The surface that the binder covers on this bacterial carbonic anhydrase is mostly helical, mixing acidic, small polar and hydrophobic side chains, with a loop at one edge. The binder is a helical minibinder of 64 residues. Every structure and outcome described here is computed, and none is measured.

Target sequence: MNNLLLKVVPDADYTDSNQGILEPSDIVEELKQGFDRFLKNKSHHPHATQARRHQLAGGQHPRVAILACSDSRVPVEVIFDAGFGDLFVIRNAGNTNTFGSAGSIEYAVLDLNVSVLLVMSHQGCGAVKAAYLKNKVFSASLTELVSDIQLGLTSHGINIDDDQSYANACIQHAIITAKSLMETSEPIRAAVTENRLMIQPAFLHIDHLKISWLDPFYGVS

Starting design: MRRDLSPQARFALAKAALIQAIIEARRTGDKSEALRLFREVLREFSGPDYEWARGYLRRLRRHL

Structure prediction before any mutation:
């Protein structure tokens, strides 16, 4: 029976040869511990040395993929106290499912064998706010991005004509995006149902800097 | 009108118009404009080069 406490890893054999034995919940716990260090101003700033960068010259083996908003208040390496090689980061306006972001996630799952995808939305998301704007003219690409958010929100019972629903929409957007990825990507869906990937939705509170960890998608449905 | 747009930009705008029509149909209970727009957009993207677009549009139509 494994010891439930994280072990100190004294050499490269453990870190490289044992990547595939970490459970998804252990990986999420490492993210939580990094966030806690950040909140307490006790960041370790790990894996930032020249030796680490040299070790990665032959390739990467990140523990987790993160789909997060490009909002400048969501610097995922900083808030999770992560260094070189730790995270496979996908960021776009509104942490949305697009051909590009889905392709990046599929690469992380199929080629890098990540076992956790964090889908993190945040308080005060400008892309979600744009879904409530009826008179704004956007560029073609931004129009498509915003309309995808509108479809997801309204298909999940959120009234985008009611500004009081906006705060909840930002929260639900993480869950809706996770569901959308599984709906539109057979490789992602298969990885989840076959226990090769856990999708962890989360919500970053900006005002008092807290993460709400939402119910994950993992296993046979 | 916007024939000078790339195929990707034309599809993005057509998709957005269909999504808005779906949302309006849900508000009113009247699907007729959304159905008309789906027919028009599927006709616009009808060739072998647009199979990806038609696949997407068929999935989108399920929201109606």
């Amino acid at each position: 029976m494994n010891n439930l406490l994280l072990k100190v890893v004294p050499d490269a054999d453990y870190t490289d040869s044992n990547q595939g034995i970490l459970e998804p919940s252990d990986i999420v716990e490492e993210l939580k511990q990094g966030f806690d260090r950040f909140l307490k101003n006790k960041s370790h700033h790990p894996h930032a040395t020249q030796a680490r960068r040299h070790q990665l010259a032959g390739g990467q083996h990140p523990r987790v993929a993160i789909l997060a908003c490009s909002d400048s208040r969501v610097p995922v390496e900083v808030i999770f106290d992560a260094g070189f090689g730790d995270l496979f980061v996908i960021r776009n306006a509104g942490n949305t499912n697009t051909f590009g972001s889905a392709g990046s996630i599929e690469y992380a799952v199929l080629d890098l064998n990540v076992s956790v995808l964090l889908v993190m939305s945040h308080q005060g998301c400008g892309a979600v706010k744009a879904a409530y704007l009826k008179n704004k003219v956007f560029s073609a690409s931004l129009t498509e991005l915003v309309s995808d958010i509108q479809l997801g929100l309204t298909s999940h019972g959120i009234n985008i004509d009611d500004d009081q629903s906006y705060a909840n929409a930002c929260i639900q957007h993480a869950i809706i995006t996770a569901k959308s990825l599984m709906e539109t990507s057979e490789p992602i869906r298969a990885a989840v149902t076959e226990n090769r990937l856990m999708i962890q939705p989360a919500f970053l509170h900006i005002d008092h800097l807290k993460i709400s960890w939402l119910d994950p998608f993992y296993g046979v449905s | 009108m916007r024939r000078d747009l790339s195929p990707q930009a034309r599809f993005a705008l057509a998709k957005a118009a269909l999504i808005q029509a779906i949302i309006e149909a849900r508000r009113t209970g009247d699907k007729s404009e959304a159905l008309r727009l789906f027919r028009e957009v599927l006709r616009e993207f009808s060739g072998p080069d647009y199979e990806w677009a038609r696949g997407y549009l068929r999935r989108l139509r399920r929201h109606l």

At the start, which serves as the first working design, binder helix 1 lies along the target from Ala140 to Ser155 and reaches Asp161 in the loop. From helix 3, binder His63 rests on target Leu151.

## Design 1

Q: What does the substitution L35E do?

A: The design ranks about the same, and the substitution is not kept. Binder position 35, in helix 2, has no lasting contact with the target as leucine or glutamate, which may be why the added charge matters little.

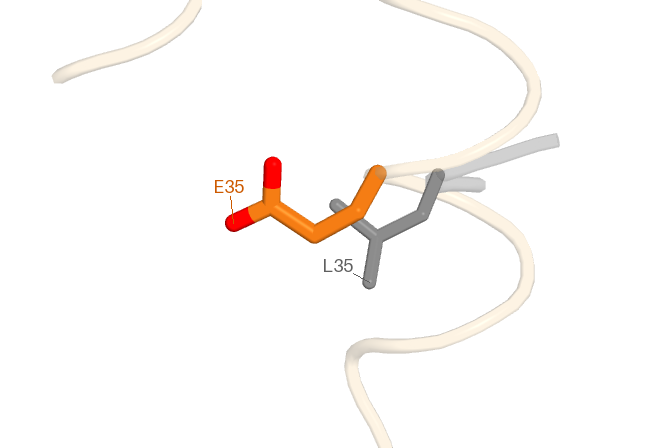
L35E has no target residue near enough to draw; close-ups show the old side chain in gray, the new in orange and target residues in blue. These views use one predicted model apiece and draw its polar contacts as dashes; the discussion ignores those that don't recur across predictions.

## Design 2

Q: How do A9N, K15R and R26K fare together?

A: Predicted affinity is lower, so all three are dropped. In the starting helix 1, Ala9 grazes target Ala140, Lys15 forms salt bridges with target Glu144 and Asp148, and Arg26 hydrogen-bonds to target Ser155. The variant cannot be placed reliably on the target, although positions 15 and 26 stay positive. No single substitution can be blamed.

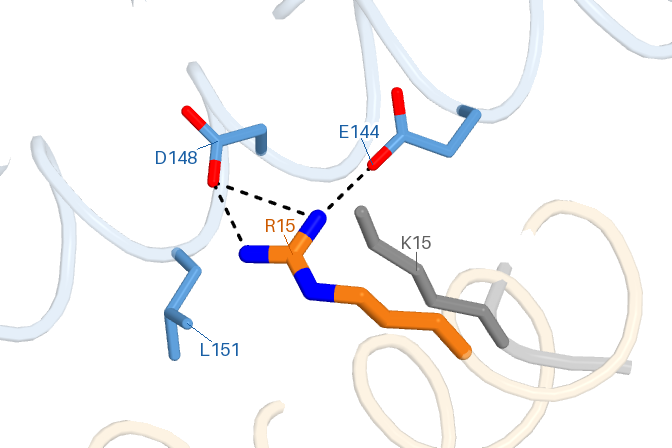
K15R with target Glu144, Asp148 and Leu151.

## Design 3

Q: What follows from Y56H, in helix 3?

A: The ranking is essentially unchanged, and the working design stays. Binder Tyr56 only brushes target Asp148, whereas histidine rests against target Phe99. Binder Arg27 also loses its closeness to the like-charged target Lys134. Both changes look helpful, yet they bring no clear gain.

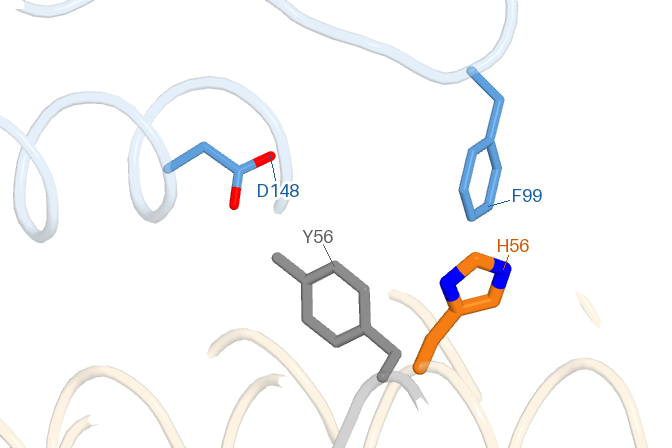
Y56H with target Phe99 and Asp148.

## Design 4

Q: What happens with I19M, Q20D and R26N combined?

A: This design is expected to be a weaker binder and is set aside. Beforehand, binder Ile19 lies against target Ser147 and Leu151, Gln20 skims target Gln150, and Arg26 bonds to target Ser155. Afterwards, no dependable binding mode emerges. The new aspartate may be unwelcome near an acidic surface, but its effect cannot be separated from the others.

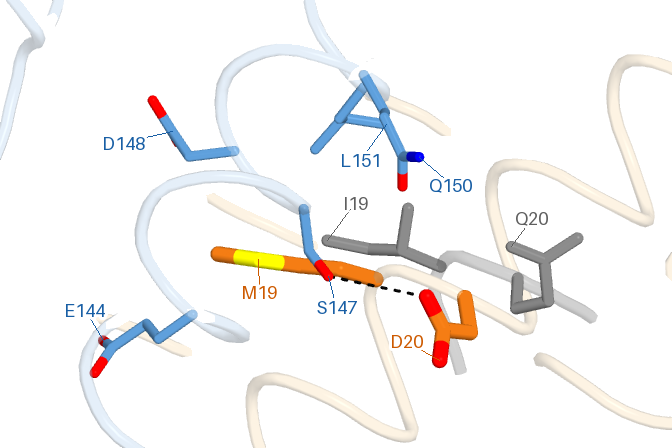
I19M and Q20D with target Glu144, Ser147, Asp148, Gln150 and Leu151.

## Design 5

Q: How does A12R compare with the working design?

A: It ranks lower, and alanine stays. Binder Ala12 fits against target Ala140 and Glu144. Arginine could in principle pair with that glutamate, but the modelled complex becomes uncertain. The likely reason is space: a methyl group fits where a long side chain would push the helices apart.

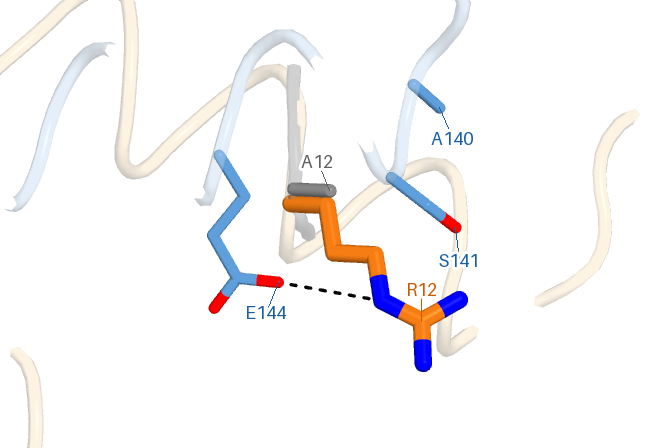
A12R with target Ala140, Ser141 and Glu144.

## Design 6

Q: What does Y56I do?

A: Predicted affinity is higher, and this becomes the working design. Binder Ile56 settles against target Phe99, replacing tyrosine's faint contact with target Asp148. Histidine reaches Phe99 too, without benefit, so contact alone is not enough. A fully nonpolar side chain probably suits the phenyl ring better than a polar imidazole does.

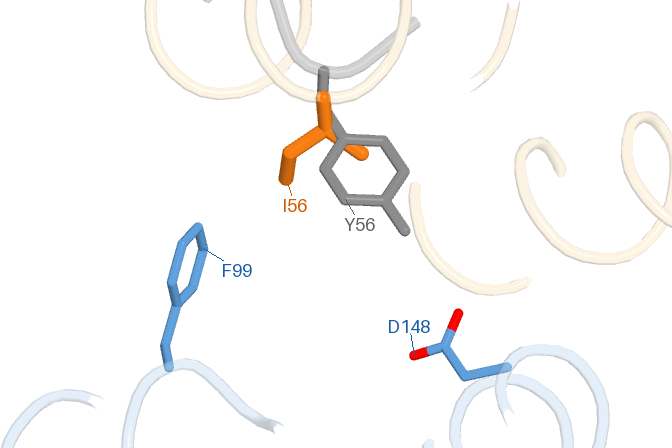
Y56I with target Phe99 and Asp148.

## Design 7

Q: With Ile56 in place, what is the effect of I19N?

A: The design ranks lower and is not carried forward. Binder Asn19 keeps isoleucine's contacts with target Ser147 and Leu151 and adds hydrogen bonds to target Ser147 and Asp148. Binder Ile22 and Ile23 now meet target Leu151, and binder His63 hydrogen-bonds to target Glu183. These gains do not explain the decline. Burying an amide costs it its bonds to water, which may offset the new ones.

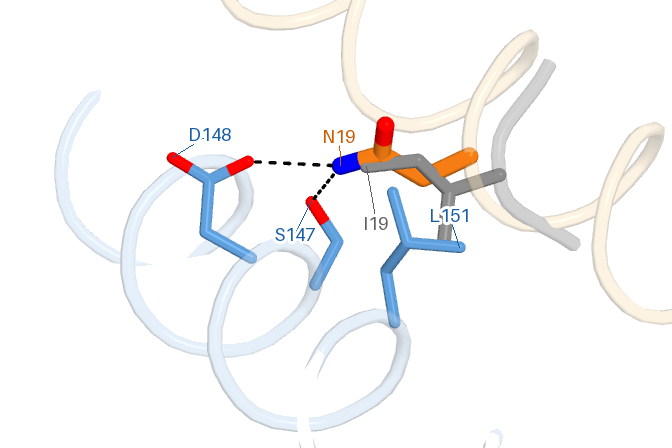
I19N with target Ser147, Asp148 and Leu151.

## Design 8

Q: What comes of R26M?

A: The design is expected to be a much stronger binder, and it takes over as the working design. Binder Arg26, late in helix 1, hydrogen-bonds to target Thr154 and Ser155. Methionine gives up those bonds and lies against Thr154, while binder Trp52 gains contact with target Phe99. A flexible, uncharged chain may cover threonine's methyl group without the cost of partly burying a charge.

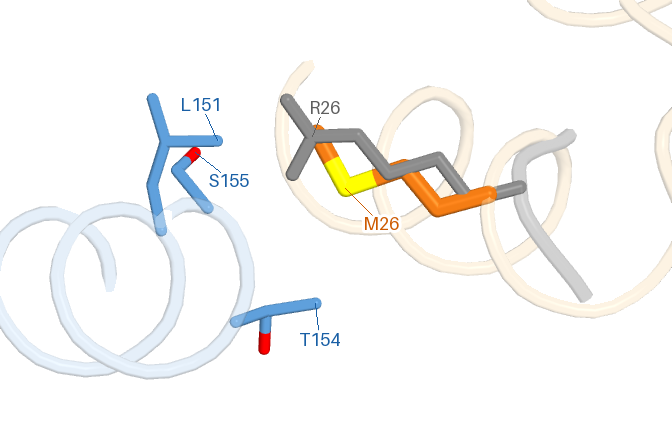
R26M with target Leu151, Thr154 and Ser155.

## Design 9

Q: How does I19N fare alongside Met26 and Ile56?

A: Predicted affinity is lower, so Ile19 remains. Asparagine again hydrogen-bonds to target Ser147 and Asp148. Binder Ala16 gains contact with target Thr143, and binder Ile22 and Ile23 with target Leu151, but binder Trp52 leaves target Phe99. That loss may contribute, though it cannot account for design 7.

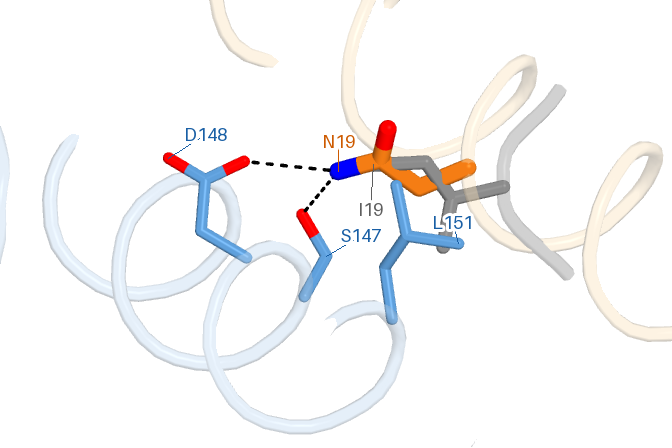
I19N with target Ser147, Asp148 and Leu151.

## Design 10

Q: What does R27N do?

A: The design ranks far lower and is discarded. Binder Arg27 forms a salt bridge with Asp161 in the target's loop. Asparagine is neutral and much shorter, and with it the binder finds no trustworthy placement. The charge pair probably anchors this end of helix 1.

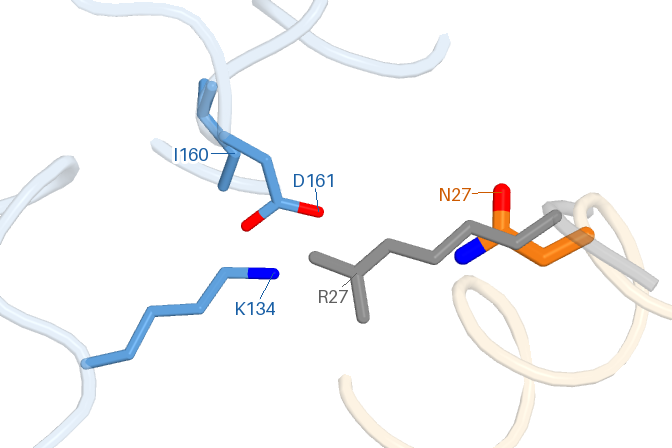
R27N with target Lys134, Ile160 and Asp161.

## Design 11

Q: What is the result of K15I?

A: A much weaker binder is expected, and lysine stays. Binder Lys15 lies along target Glu144 and pairs its charge with both Glu144 and Asp148. Isoleucine offers these carboxylates no partner, and the prediction no longer settles on a clear complex. Hydrophobic bulk seems a poor replacement for charge here.

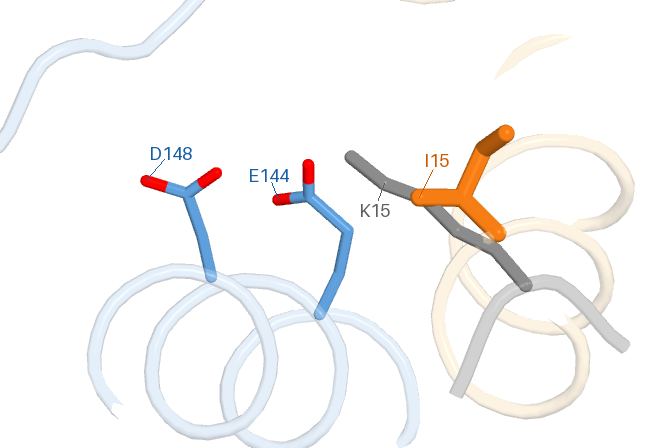
K15I with target Glu144 and Asp148.

## Design 12

Q: And K15E, at the same position?

A: Predicted affinity is far lower, leaving the working design unchanged. Glutamate removes the salt bridges to target Glu144 and Asp148 and would probably repel both. No reliable arrangement is found. Since neutral isoleucine also fares badly, losing the positive charge may be enough to explain the drop.

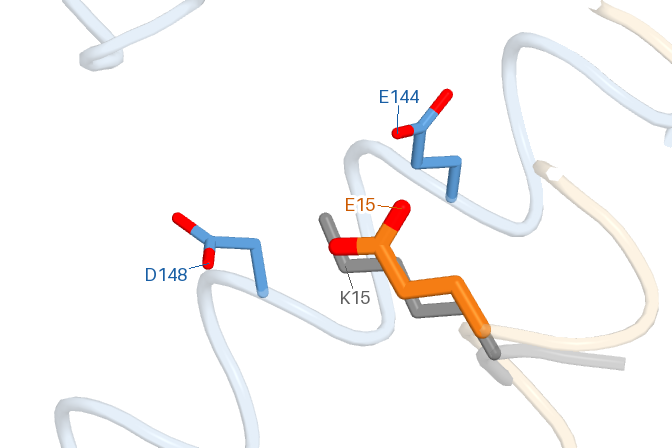
K15E with target Glu144 and Asp148.

## Design 13

Q: How does A16P turn out?

A: It ranks lower and is not kept. Binder Ala16 lightly touches target Thr143 and Ser147, while proline presses against both and against Glu144. However, binder Ala12 loses target Glu144, and binder Leu13 loses target Ala140 and Thr143. Proline lacks the backbone hydrogen that helical bonding needs, so it probably distorts helix 1 and lifts the preceding turn away.

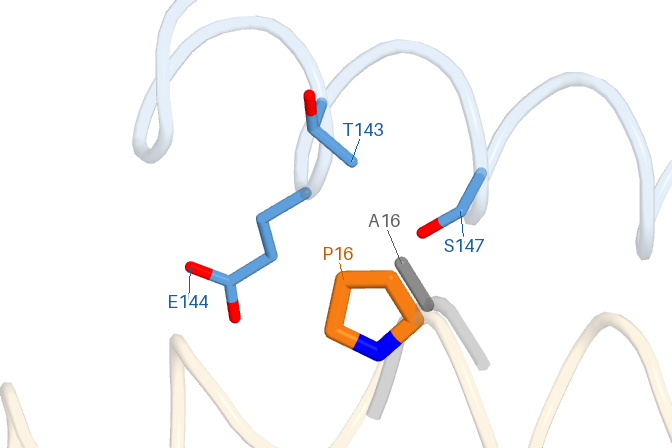
A16P with target Thr143, Glu144 and Ser147.

## Design 14

Q: What happens with A12H?

A: The design is expected to be a far weaker binder, so alanine is retained. The close fit of binder Ala12 against target Ala140 and Glu144 gives way to an uncertain complex. Histidine and arginine differ in shape and charge but both dwarf alanine, which points to crowding.

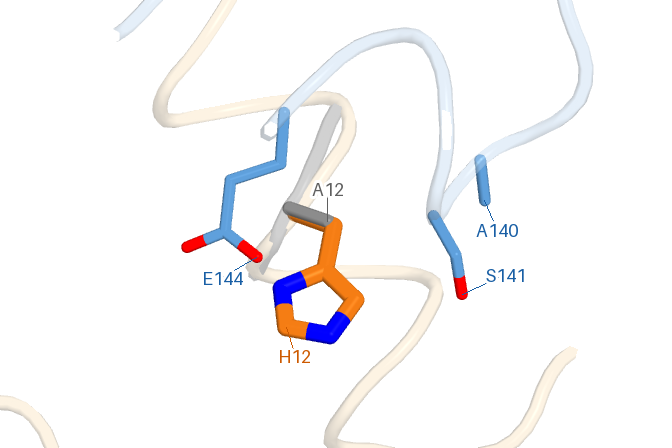
A12H with target Ala140, Ser141 and Glu144.

## Design 15

Q: What do I19N, L35E and L57F do together?

A: Predicted affinity is higher, and all three enter the working design. Binder Asn19 again hydrogen-bonds to target Ser147 and Asp148 while staying against Leu151. As in design 9, binder Ala16 gains target Thr143 and binder Ile22 and Ile23 gain target Leu151, but this time Trp52 stays on target Phe99.

Neither Glu35 in helix 2 nor Phe57 in helix 3 holds a contact with the target, just like the leucines they replace. They might alter how the binder's helices sit together. Yet I19N alone ranks lower, L35E alone changes little in the starting design, and L57F is never tried alone, so the credit belongs to the combination.

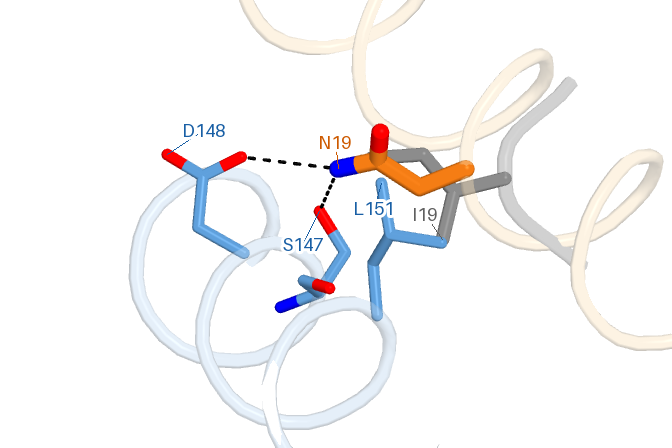
I19N with target Ser147, Asp148 and Leu151.

## Design 16

Q: What is the effect of F11N?

A: The design ranks much lower, and phenylalanine stays. Binder Phe11, in helix 1, only grazes target Phe99 and Glu144, yet with asparagine the binder cannot be positioned with confidence. Such faint contacts hardly explain so large a drop. The ring may support the binder's own fold, and asparagine is also a poor helix former.

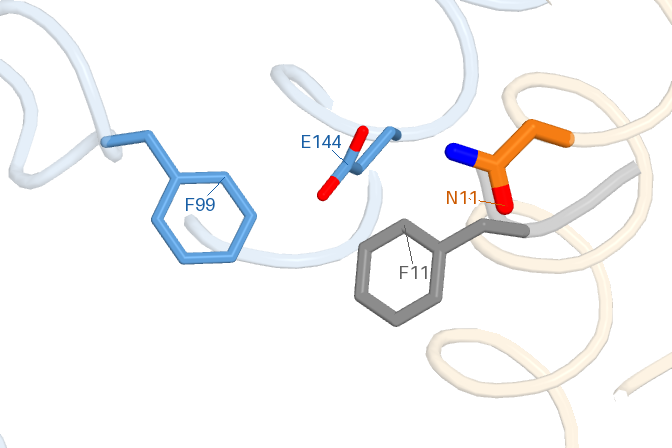
F11N, laid onto the earlier design's pose, with target Phe99 and Glu144.

## What the target wants

The best design overall is design 15, which carries I19N, R26M, L35E, Y56I and L57F. It ranks far higher than the start, and its interface is predicted with confidence.

Final design: MRRDLSPQARFALAKAALNQAIIEAMRTGDKSEAERLFREVLREFSGPDYEWARGIFRRLRRHL

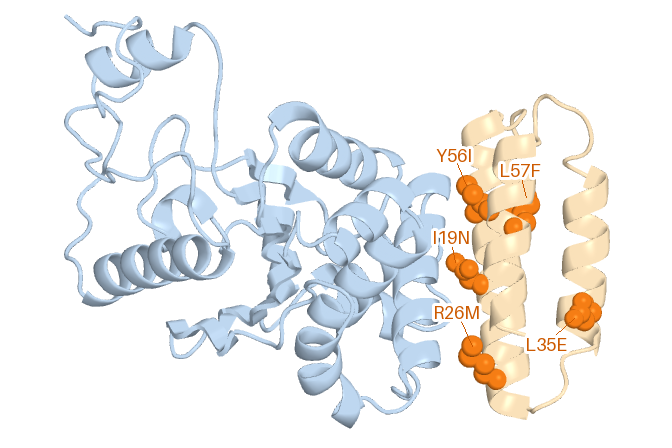
The whole final complex, with the target in pale blue, the binder in pale orange and side chains that differ from the start as orange spheres.

The predictions favor a helix laid along target residues 140 to 155 and held by positive charges: binder Lys15 against target Glu144 and Asp148, and binder Arg27 against target Asp161. Where the helices approach closely, they favor alanine at binder positions 12 and 16.

Elsewhere they favor nonpolar side chains: binder Met26 against target Thr154 and Ser155, and binder Ile56, joined by Trp52, against target Phe99. Binder Leu13 covers target Ala140 and Thr143, and binder Ile22, Ile23 and His63 surround target Leu151, though these positions are never varied. At binder position 19, asparagine is favored over isoleucine only in company with Glu35 and Phe57.

The predictions argue against bulk at binder position 12, proline at 16, loss of positive charge at 15 or 27, and asparagine in place of Phe11. On this surface, extra hydrogen bonds or contacts do not by themselves bring higher predicted affinity.